Researcher: The target is SarZ, a bacterial helix-turn-helix transcriptional regulator. The site spans several helices and the loops between them.

Target sequence: MKNKEFDFSKMICFLLNSTSNAMIREYRPHLEEFQLTYPQYLVMMTLWNNDNILIKDISKETFFDSATLTPILKRLEEKSYIIRTQSLYDERGKIIKLTKEGKDLKDKTAHIFKNMECKIELSNEEQEDIIKICNKILSKLGN

Starting minibinder, 81 residues: GLEELKNKFMDALNRGDTDEAAKILEEMADLVESEGEKISKWDIEEIADQVSIVVYNQGLDPEDAKELYEALIDLQEKALQ

The two are predicted to dock like this:
């Protein structure tokens, strides 16, 4: 029997994609309680860090294309977590602002992120290494 | 059930198997329509958000994107009935 030329257990792209999918699947039941999808949650986290920003700023932070963001933002607005307003300096630019409900959601969902860290049981050093390696890969491949 | 199909859909879509992903959406639509199973608004949003990410961020071929959106729309319409 020939050895496999491609060993999936050592393929970085396969492992990263599989790991990401598993983590997102684990987030889902906890986010559902607050009627959030994982992409919506990433957008909310961006805004909790830096409110009153342009769609392009959210795109830069989340790595989501603006076409991907448009329906996500519309759904968040329908839930009353954000509002979208026209930029005074760019007619095609939208400014995204948290509502009171959107601001309050930060504390209500804080345990979700912490519980994930506890479940995967990585040491601080392992977490720092993964972050360093992923950012290195992203810087080389662009976003 | 619908939960298992949703998980299989996400896996198929994320590995680039859009034909399988579309088939799974059709199977979900059949369960909703013919067997009366309920799919939540949140499940529909999660599917739609992931389709948008694959189509726009990963650059899905226009014909494959059309197939996925048609299957998604069919599921959405049947879920409203």
């Amino acid at each position: 029997m020939k050895n496999k030329e491609f060993d999936f257990s050592k393929m970085i792209c396969f492992l990263l994609n599989s790991t990401s999918n598993a983590m997102i699947r684990e987030y889902r039941p906890h986010l559902e309680e607050f009627q959030l999808t994982y992409p919506q949650y990433l957008v909310m986290m961006t805004l909790w860090n830096n409110d009153n920003i342009l769609i392009k700023d959210i795109s830069k932070e989340t790595f989501f294309d603006s076409a991907t963001l448009t329906p996500i933002l519309k759904r968040l607005e329908e839930k009353s977590y954000i509002i979208r307003t026209q930029s005074l300096y760019d007619e095609r630019g939208k400014i995204i602002k948290l509502t009171k409900e959107g601001k309050d959601l930060k504390d209500k969902t804080a345990h979700i992120f912490k519980n994930m860290e506890c479940k995967i049981e990585l040491s601080n050093e392992e977490q720092e290494d993964i972050i360093k390696i992923c950012n290195k890969i992203l810087s080389k491949l662009g976003n | 059930g619908l939960e298992e199909l949703k998980n299989k859909f996400m896996d198929a879509l994320n590995r680039g198997d859009t034909d399988e992903a579309a088939k799974i959406l059709e199977e979900m639509a059949d369960l909703v329509e013919s067997e009366g199973e309920k799919i939540s608004k949140w499940d529909i949003e999660e599917i739609a958000d992931q389709v948008s990410i694959v189509v726009y961020n990963q650059g899905l071929d226009p014909e494959d994107a059309k197939e996925l959106y048609e299957a998604l729309i069919d599921l959405q319409e049947k879920a409203l009935q």

How do they meet?

Modeller: The binder's third helix lies along the site, with its first helix alongside. All structures and binding effects here are computational inferences, not observations.

Researcher: Should the variant with binder mutations Asn14→Thr and Gln50→Trp be considered a downgrade from the start?

Modeller: No, a predicted upgrade, and it becomes the current lead. In the third helix, Gln50 has no steady contact, whereas Trp50 packs against the target's Ile24, Tyr38 and Pro39. In the first, Thr14 keeps hydrogen bonds to the target's Asn17 and Asn21. Covering that hydrophobic patch plausibly helps, though neither mutation is isolated.

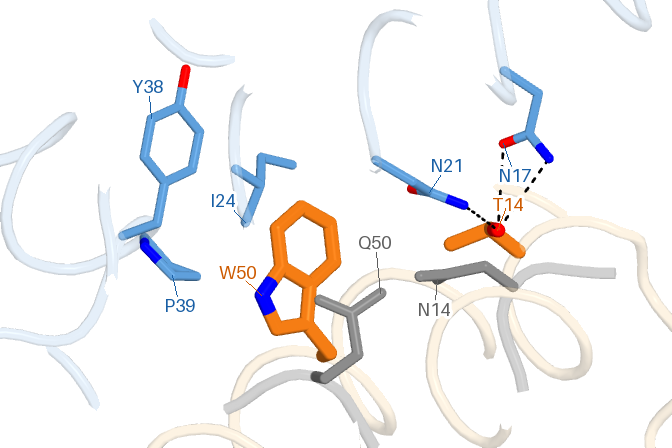
Asn14→Thr and Gln50→Trp, with old side chains gray, new ones orange, and target Asn17, Asn21, Ile24, Tyr38 and Pro39 blue. These views use one predicted model apiece and draw its polar contacts as dashes; the discussion ignores those that don't recur across predictions.

Researcher: Does Ile53→Val tighten or loosen the complex?

Modeller: Neither; modelled binding is about the same, so the lead stays. The shorter third-helix side chain loses the target's Pro39 but still rests on Phe64 and Thr68, which apparently suffices.

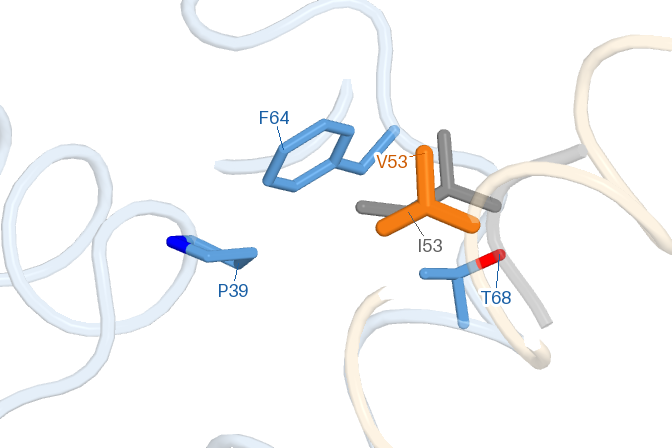
Ile53→Val beside target Pro39, Phe64 and Thr68.

Researcher: Is binding lower or higher after Glu45→Asp with Ile53→Phe?

Modeller: Predicted to be far lower, with no reliable placement of the binder. Glu45, in the third helix, normally hydrogen-bonds to the target's Gln40, lies against Arg75 and forms a salt bridge with Lys79. Aspartate may fall short, or phenylalanine may crowd the space isoleucine fills.

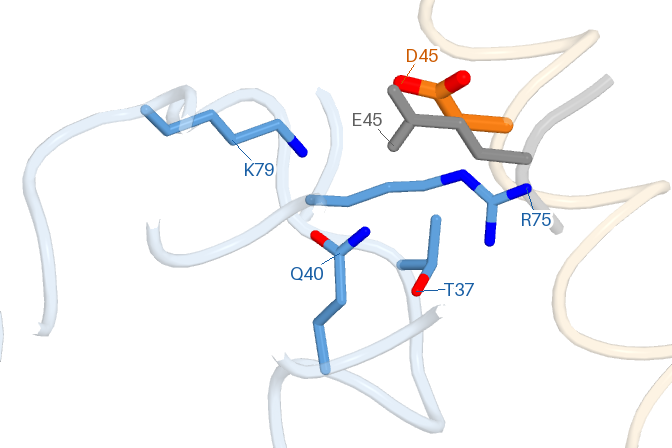
Glu45→Asp near target Thr37, Gln40, Arg75 and Lys79.

Researcher: Is binding better after the binder's Asp17→Glu, or not?

Modeller: Not better; essentially unchanged in the prediction. Neither side chain at this loop position makes steady contact with the target. We keep aspartate.

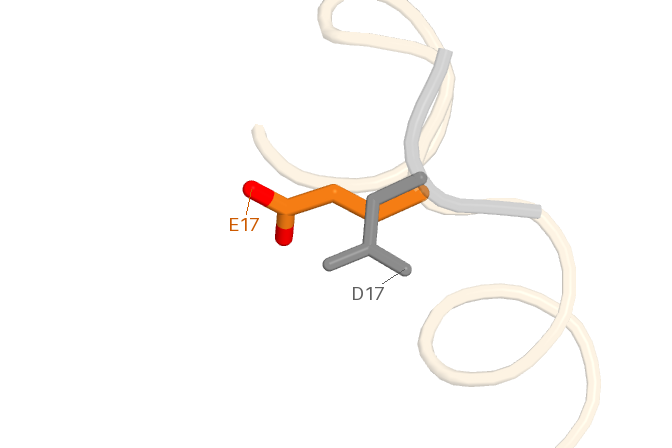
Asp17→Glu, with no target residue close enough to draw.

Researcher: After Lys6→Ile, Asp11→Thr and Tyr56→Phe, does the binder bind more or less avidly?

Modeller: Apparently neither; computed binding is about level, and the lead stands. In the first helix, Ile6 only grazes the target's Arg28, and Thr11 gives up a hydrogen bond to Asn21 and a salt bridge with Arg25. Phe56, in the third, keeps the target's Ala67 but loses Asp65. A new salt bridge from binder Asp43 to target Arg28 may compensate.

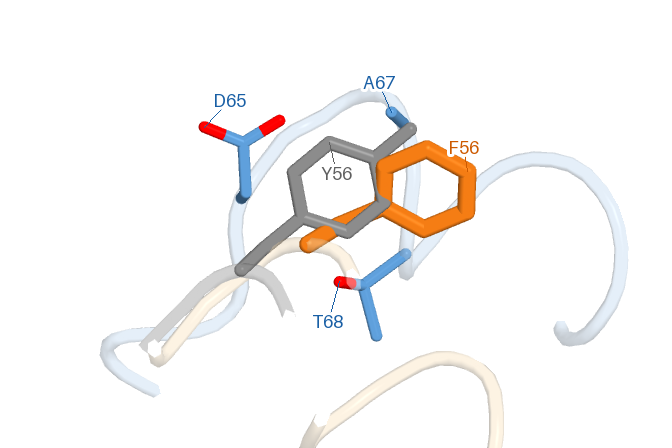
Tyr56→Phe beside target Asp65, Ala67 and Thr68.

Researcher: Up, down or flat: how does Glu45→Trp with Glu46→Trp affect binding?

Modeller: Far down in the prediction, and the binder finds no dependable pose. These neighbouring glutamates pair with the target's Lys79 and Arg28 respectively. Bulky, neutral rings cannot replace those salt bridges and may not fit.

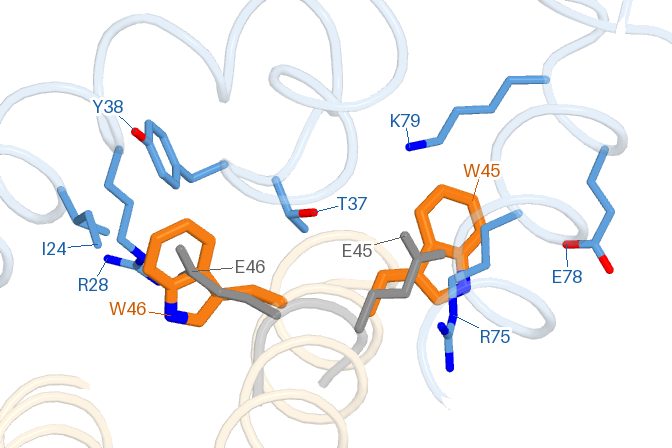
Glu45→Trp and Glu46→Trp near target Arg28, Thr37, Arg75 and Lys79.

Researcher: Is the variant with Glu46→Asp, Ser52→His and Tyr56→Gln a downgrade from the current lead?

Modeller: Yes, a predicted downgrade. Along the third helix, Asp46 keeps the salt bridge with the target's Arg28 but stops packing against it. His52 reaches the target's Pro71 while losing serine's side-chain hydrogen bond to Thr68. Gln56 trades packing on the target's Ala67 for hydrogen bonds to Thr68 and the backbone of Phe63 and Asp65. Extra hydrogen bonds need not pay, since polar groups must shed water to form them, but the culprit is unclear.

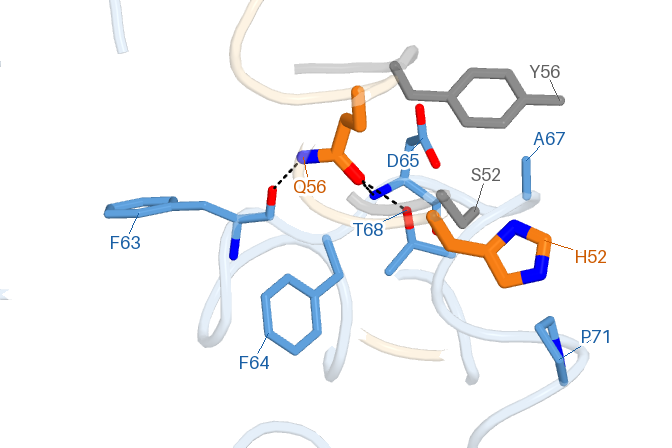
Tyr56→Gln and Ser52→His near target Phe63, Asp65, Ala67, Thr68 and Pro71.

Researcher: In the model, does Glu45→Arg tighten or loosen the complex?

Modeller: It loosens the modelled complex greatly, leaving the pose uncertain. This mutation stands alone, so position 45 itself matters. A positive charge replaces a negative one beside the target's Arg75 and Lys79, probably turning attraction into repulsion.

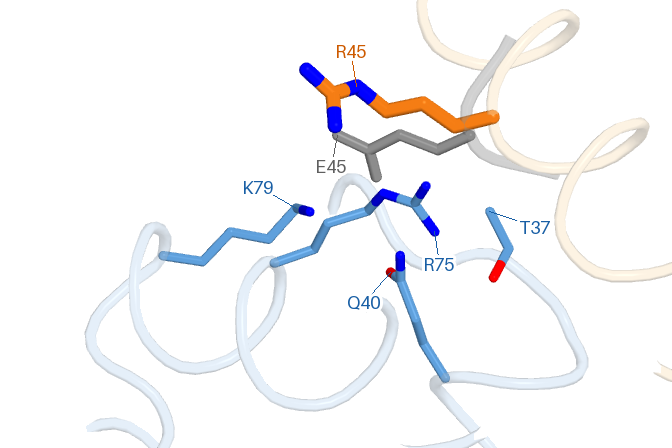
Glu45→Arg near target Gln40, Arg75 and Lys79.

Researcher: Is binding lower or higher after Trp42→Ser with Trp50→Gln?

Modeller: Lower, by prediction. Trp42, in the third helix, covers the target's Arg28, Glu32, Gln35 and Leu36; serine keeps only Glu32. Gln50 merely brushes the target's Ile24, Tyr38 and Pro39, and binder Glu46 loses its salt bridge. Reduced packing at either position could account for the decline.

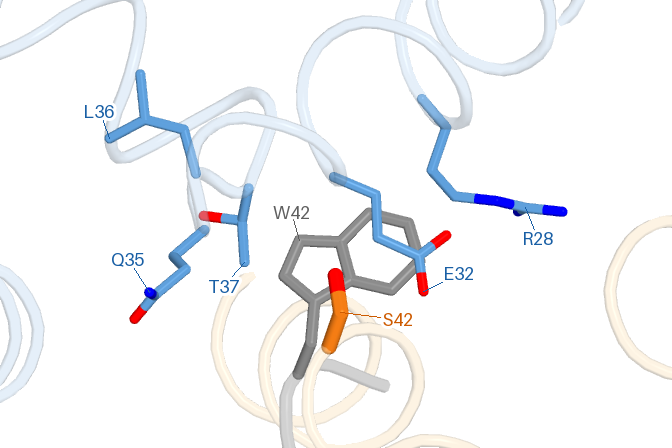
Trp42→Ser beside target Arg28, Glu32, Gln35 and Leu36.

Researcher: Is binding better after Glu3→Arg, Lys6→Glu and Trp42→Ile, or not?

Modeller: Better, yes, as predicted, and all three enter the current lead. In the first helix, the salt bridge to the target's Arg28 passes from position 3 to Glu6, although Arg3 puts a like charge nearby. Ile42 leaves the target's Arg28 and packs on Glu32, Gln35, Leu36 and Thr37. Binder Asp43 also pairs with that arginine, and binder Glu46 gains a hydrogen bond to the target's Tyr38 backbone. The smaller side chain may let acids gather around Arg28, but credit belongs to the set.

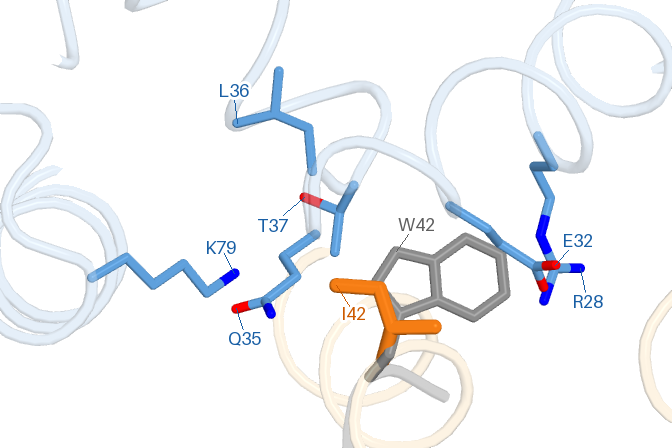
Trp42→Ile beside target Arg28, Glu32, Gln35, Leu36 and Thr37.

Researcher: After Glu46→Asp and Tyr56→Trp, does the binder bind more or less avidly?

Modeller: Less avidly, the prediction suggests. Asp46 retains its salt bridge but loses packing on the target's Arg28 and the hydrogen bond to the Tyr38 backbone. Trp56 adds contact with the target's Asp65. Both variants containing Asp46 decline, hinting that glutamate's length matters, though neither isolates it.

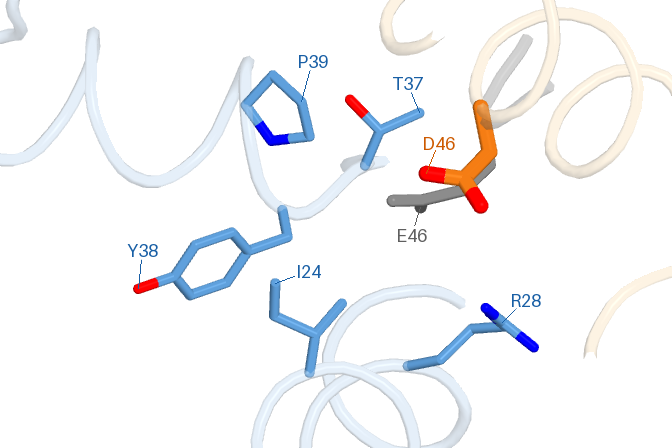
Glu46→Asp near target Arg28, Thr37 and Tyr38.

Researcher: Up, down or flat for Arg3→Glu, Asp49→Glu and Ile53→Tyr?

Modeller: Sharply down in the model. Glu3 makes no steady contact. In mid-third helix, Glu49 preserves aspartate's hydrogen bonds to the target's Thr37 and Gln40 and its salt bridge with Arg75. Both Glu49 and Tyr53 lose the target's Pro39, while binder Glu6 and Asp43 lose their bridges to Arg28. Valine at 53 also loses Pro39 without penalty, so larger side chains disturbing the fit seems a likelier explanation.

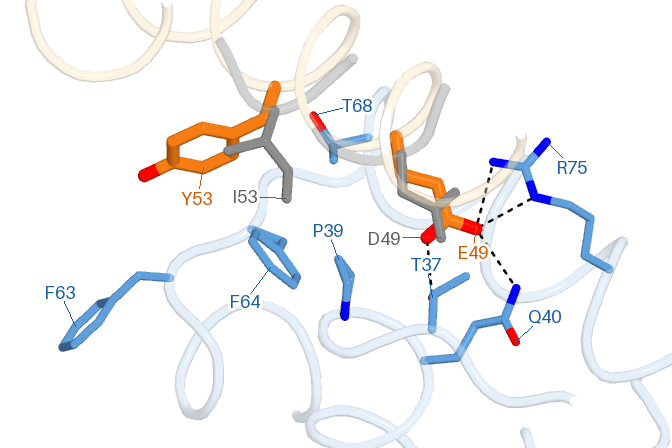
Asp49→Glu and Ile53→Tyr near target Thr37, Pro39, Gln40, Phe64, Thr68 and Arg75.

Researcher: Should Thr14→Ser with Glu45→Ala be considered a downgrade?

Modeller: Yes, a large predicted downgrade, without a trustworthy pose. Serine retains a hydroxyl that could serve the target's Asn17 and Asn21. Alanine has neither the reach nor the charge for the target's Gln40 and Lys79, making it the likelier cause.

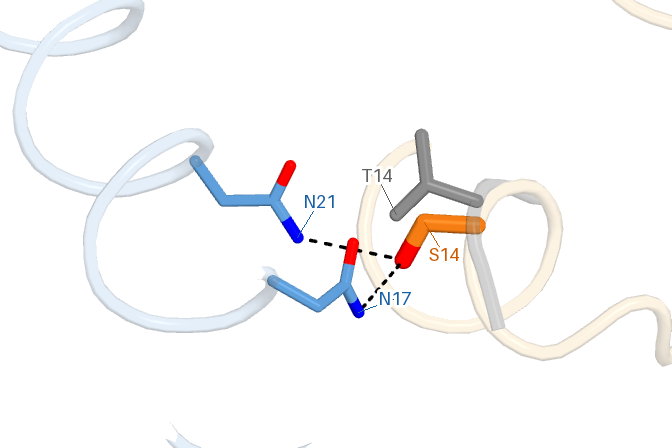
Thr14→Ser beside target Asn17 and Asn21.

Researcher: Does Glu45→Asn with Glu46→Leu tighten or loosen the complex?

Modeller: It loosens the computed complex severely, and no convincing arrangement emerges. Asparagine can hydrogen-bond and leucine can pack, but neither offers a negative charge to the target's Lys79 or Arg28, which probably explains the loss.

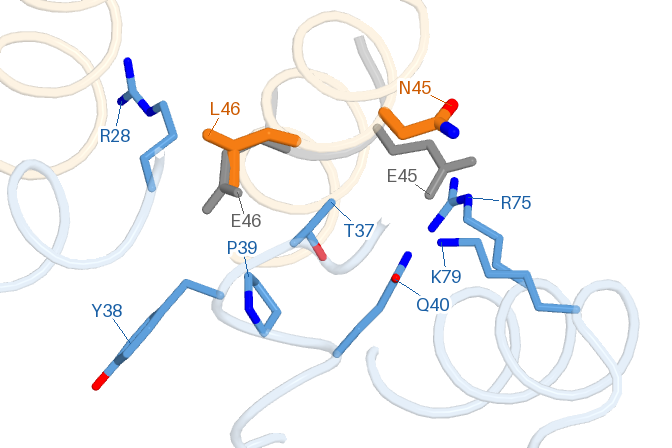
Glu46→Leu and Glu45→Asn near target Arg28, Tyr38, Gln40, Arg75 and Lys79.

Researcher: Is binding lower or higher after Met10→Phe and Asp49→Leu?

Modeller: Much lower in the prediction, again with the placement unresolved. Met10, in the first helix, only skims the target's Asn21 and Ile24. Leu49 cannot supply aspartate's bonds to the target's Thr37, Gln40 and Arg75. I suspect that loss, although crowding by Phe10 remains possible.

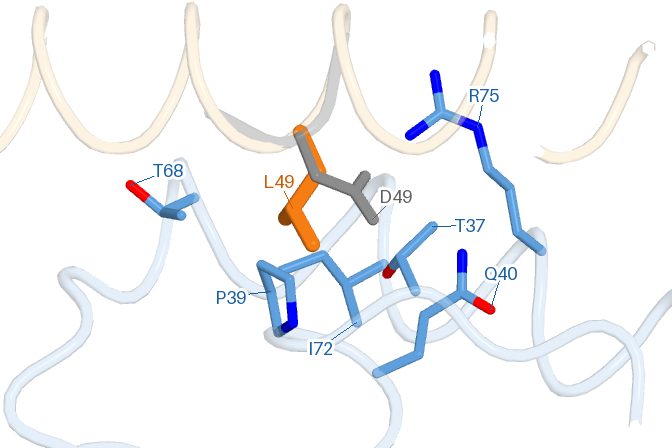
Asp49→Leu, laid onto the earlier design's pose, near target Thr37, Pro39, Gln40 and Arg75.

Researcher: Is binding better after Asp43→Glu, or not?

Modeller: Better, yes, in the model, so it is carried forward. Asp43, in the third helix, pairs with the target's Arg28 but sits near the like-charged Glu32. Glu43 has only faint contact with either. Relief of repulsion might outweigh the lost salt bridge, but the contacts don't clearly explain the gain.

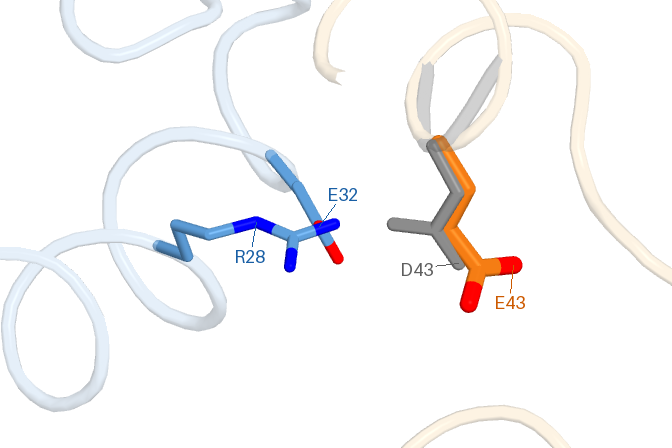
Asp43→Glu near target Arg28 and Glu32.

Researcher: Which design is best overall?

Modeller: That last variant, predicted to bind far better than the start, with a confidently modelled interface. It carries Glu3→Arg, Lys6→Glu, Asn14→Thr, Trp42→Ile, Asp43→Glu and Gln50→Trp, and its Arg3 now forms a salt bridge with the target's Glu32.

Final sequence: GLRELENKFMDALTRGDTDEAAKILEEMADLVESEGEKISKIEIEEIADWVSIVVYNQGLDPEDAKELYEALIDLQEKALQ

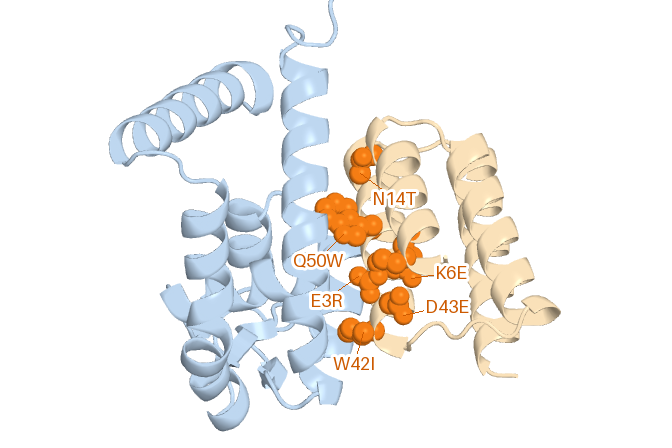
The final complex, target pale blue and binder pale orange, with side chains that differ from the start as orange spheres.

Researcher: What does this target want from a binder?

Modeller: The predictions favor acids of the appropriate length on the third helix: Glu45 for the target's Gln40, Arg75 and Lys79; Glu46 for its Arg28 and Tyr38 backbone; and Asp49 for its Thr37, Gln40 and Arg75. Every variant altering these fares worse, though only Glu45→Arg is isolated.

Around them, the predictions favor hydrophobic packing: Trp50 on the target's Ile24 and Pro39, Ile42 on its Glu32 and Gln35 through Thr37, and isoleucine or valine at 53 on its Phe64 and Thr68. At 43, glutamate is preferred to aspartate. From the first helix, Glu6 pairs with the target's Arg28, and Thr14 hydrogen-bonds to its Asn17 and Asn21.

They argue against a positive charge at 45 and, less certainly, against neutralizing or resizing the three central acids, putting an aromatic ring at 53, or making both 42 and 50 smaller and polar.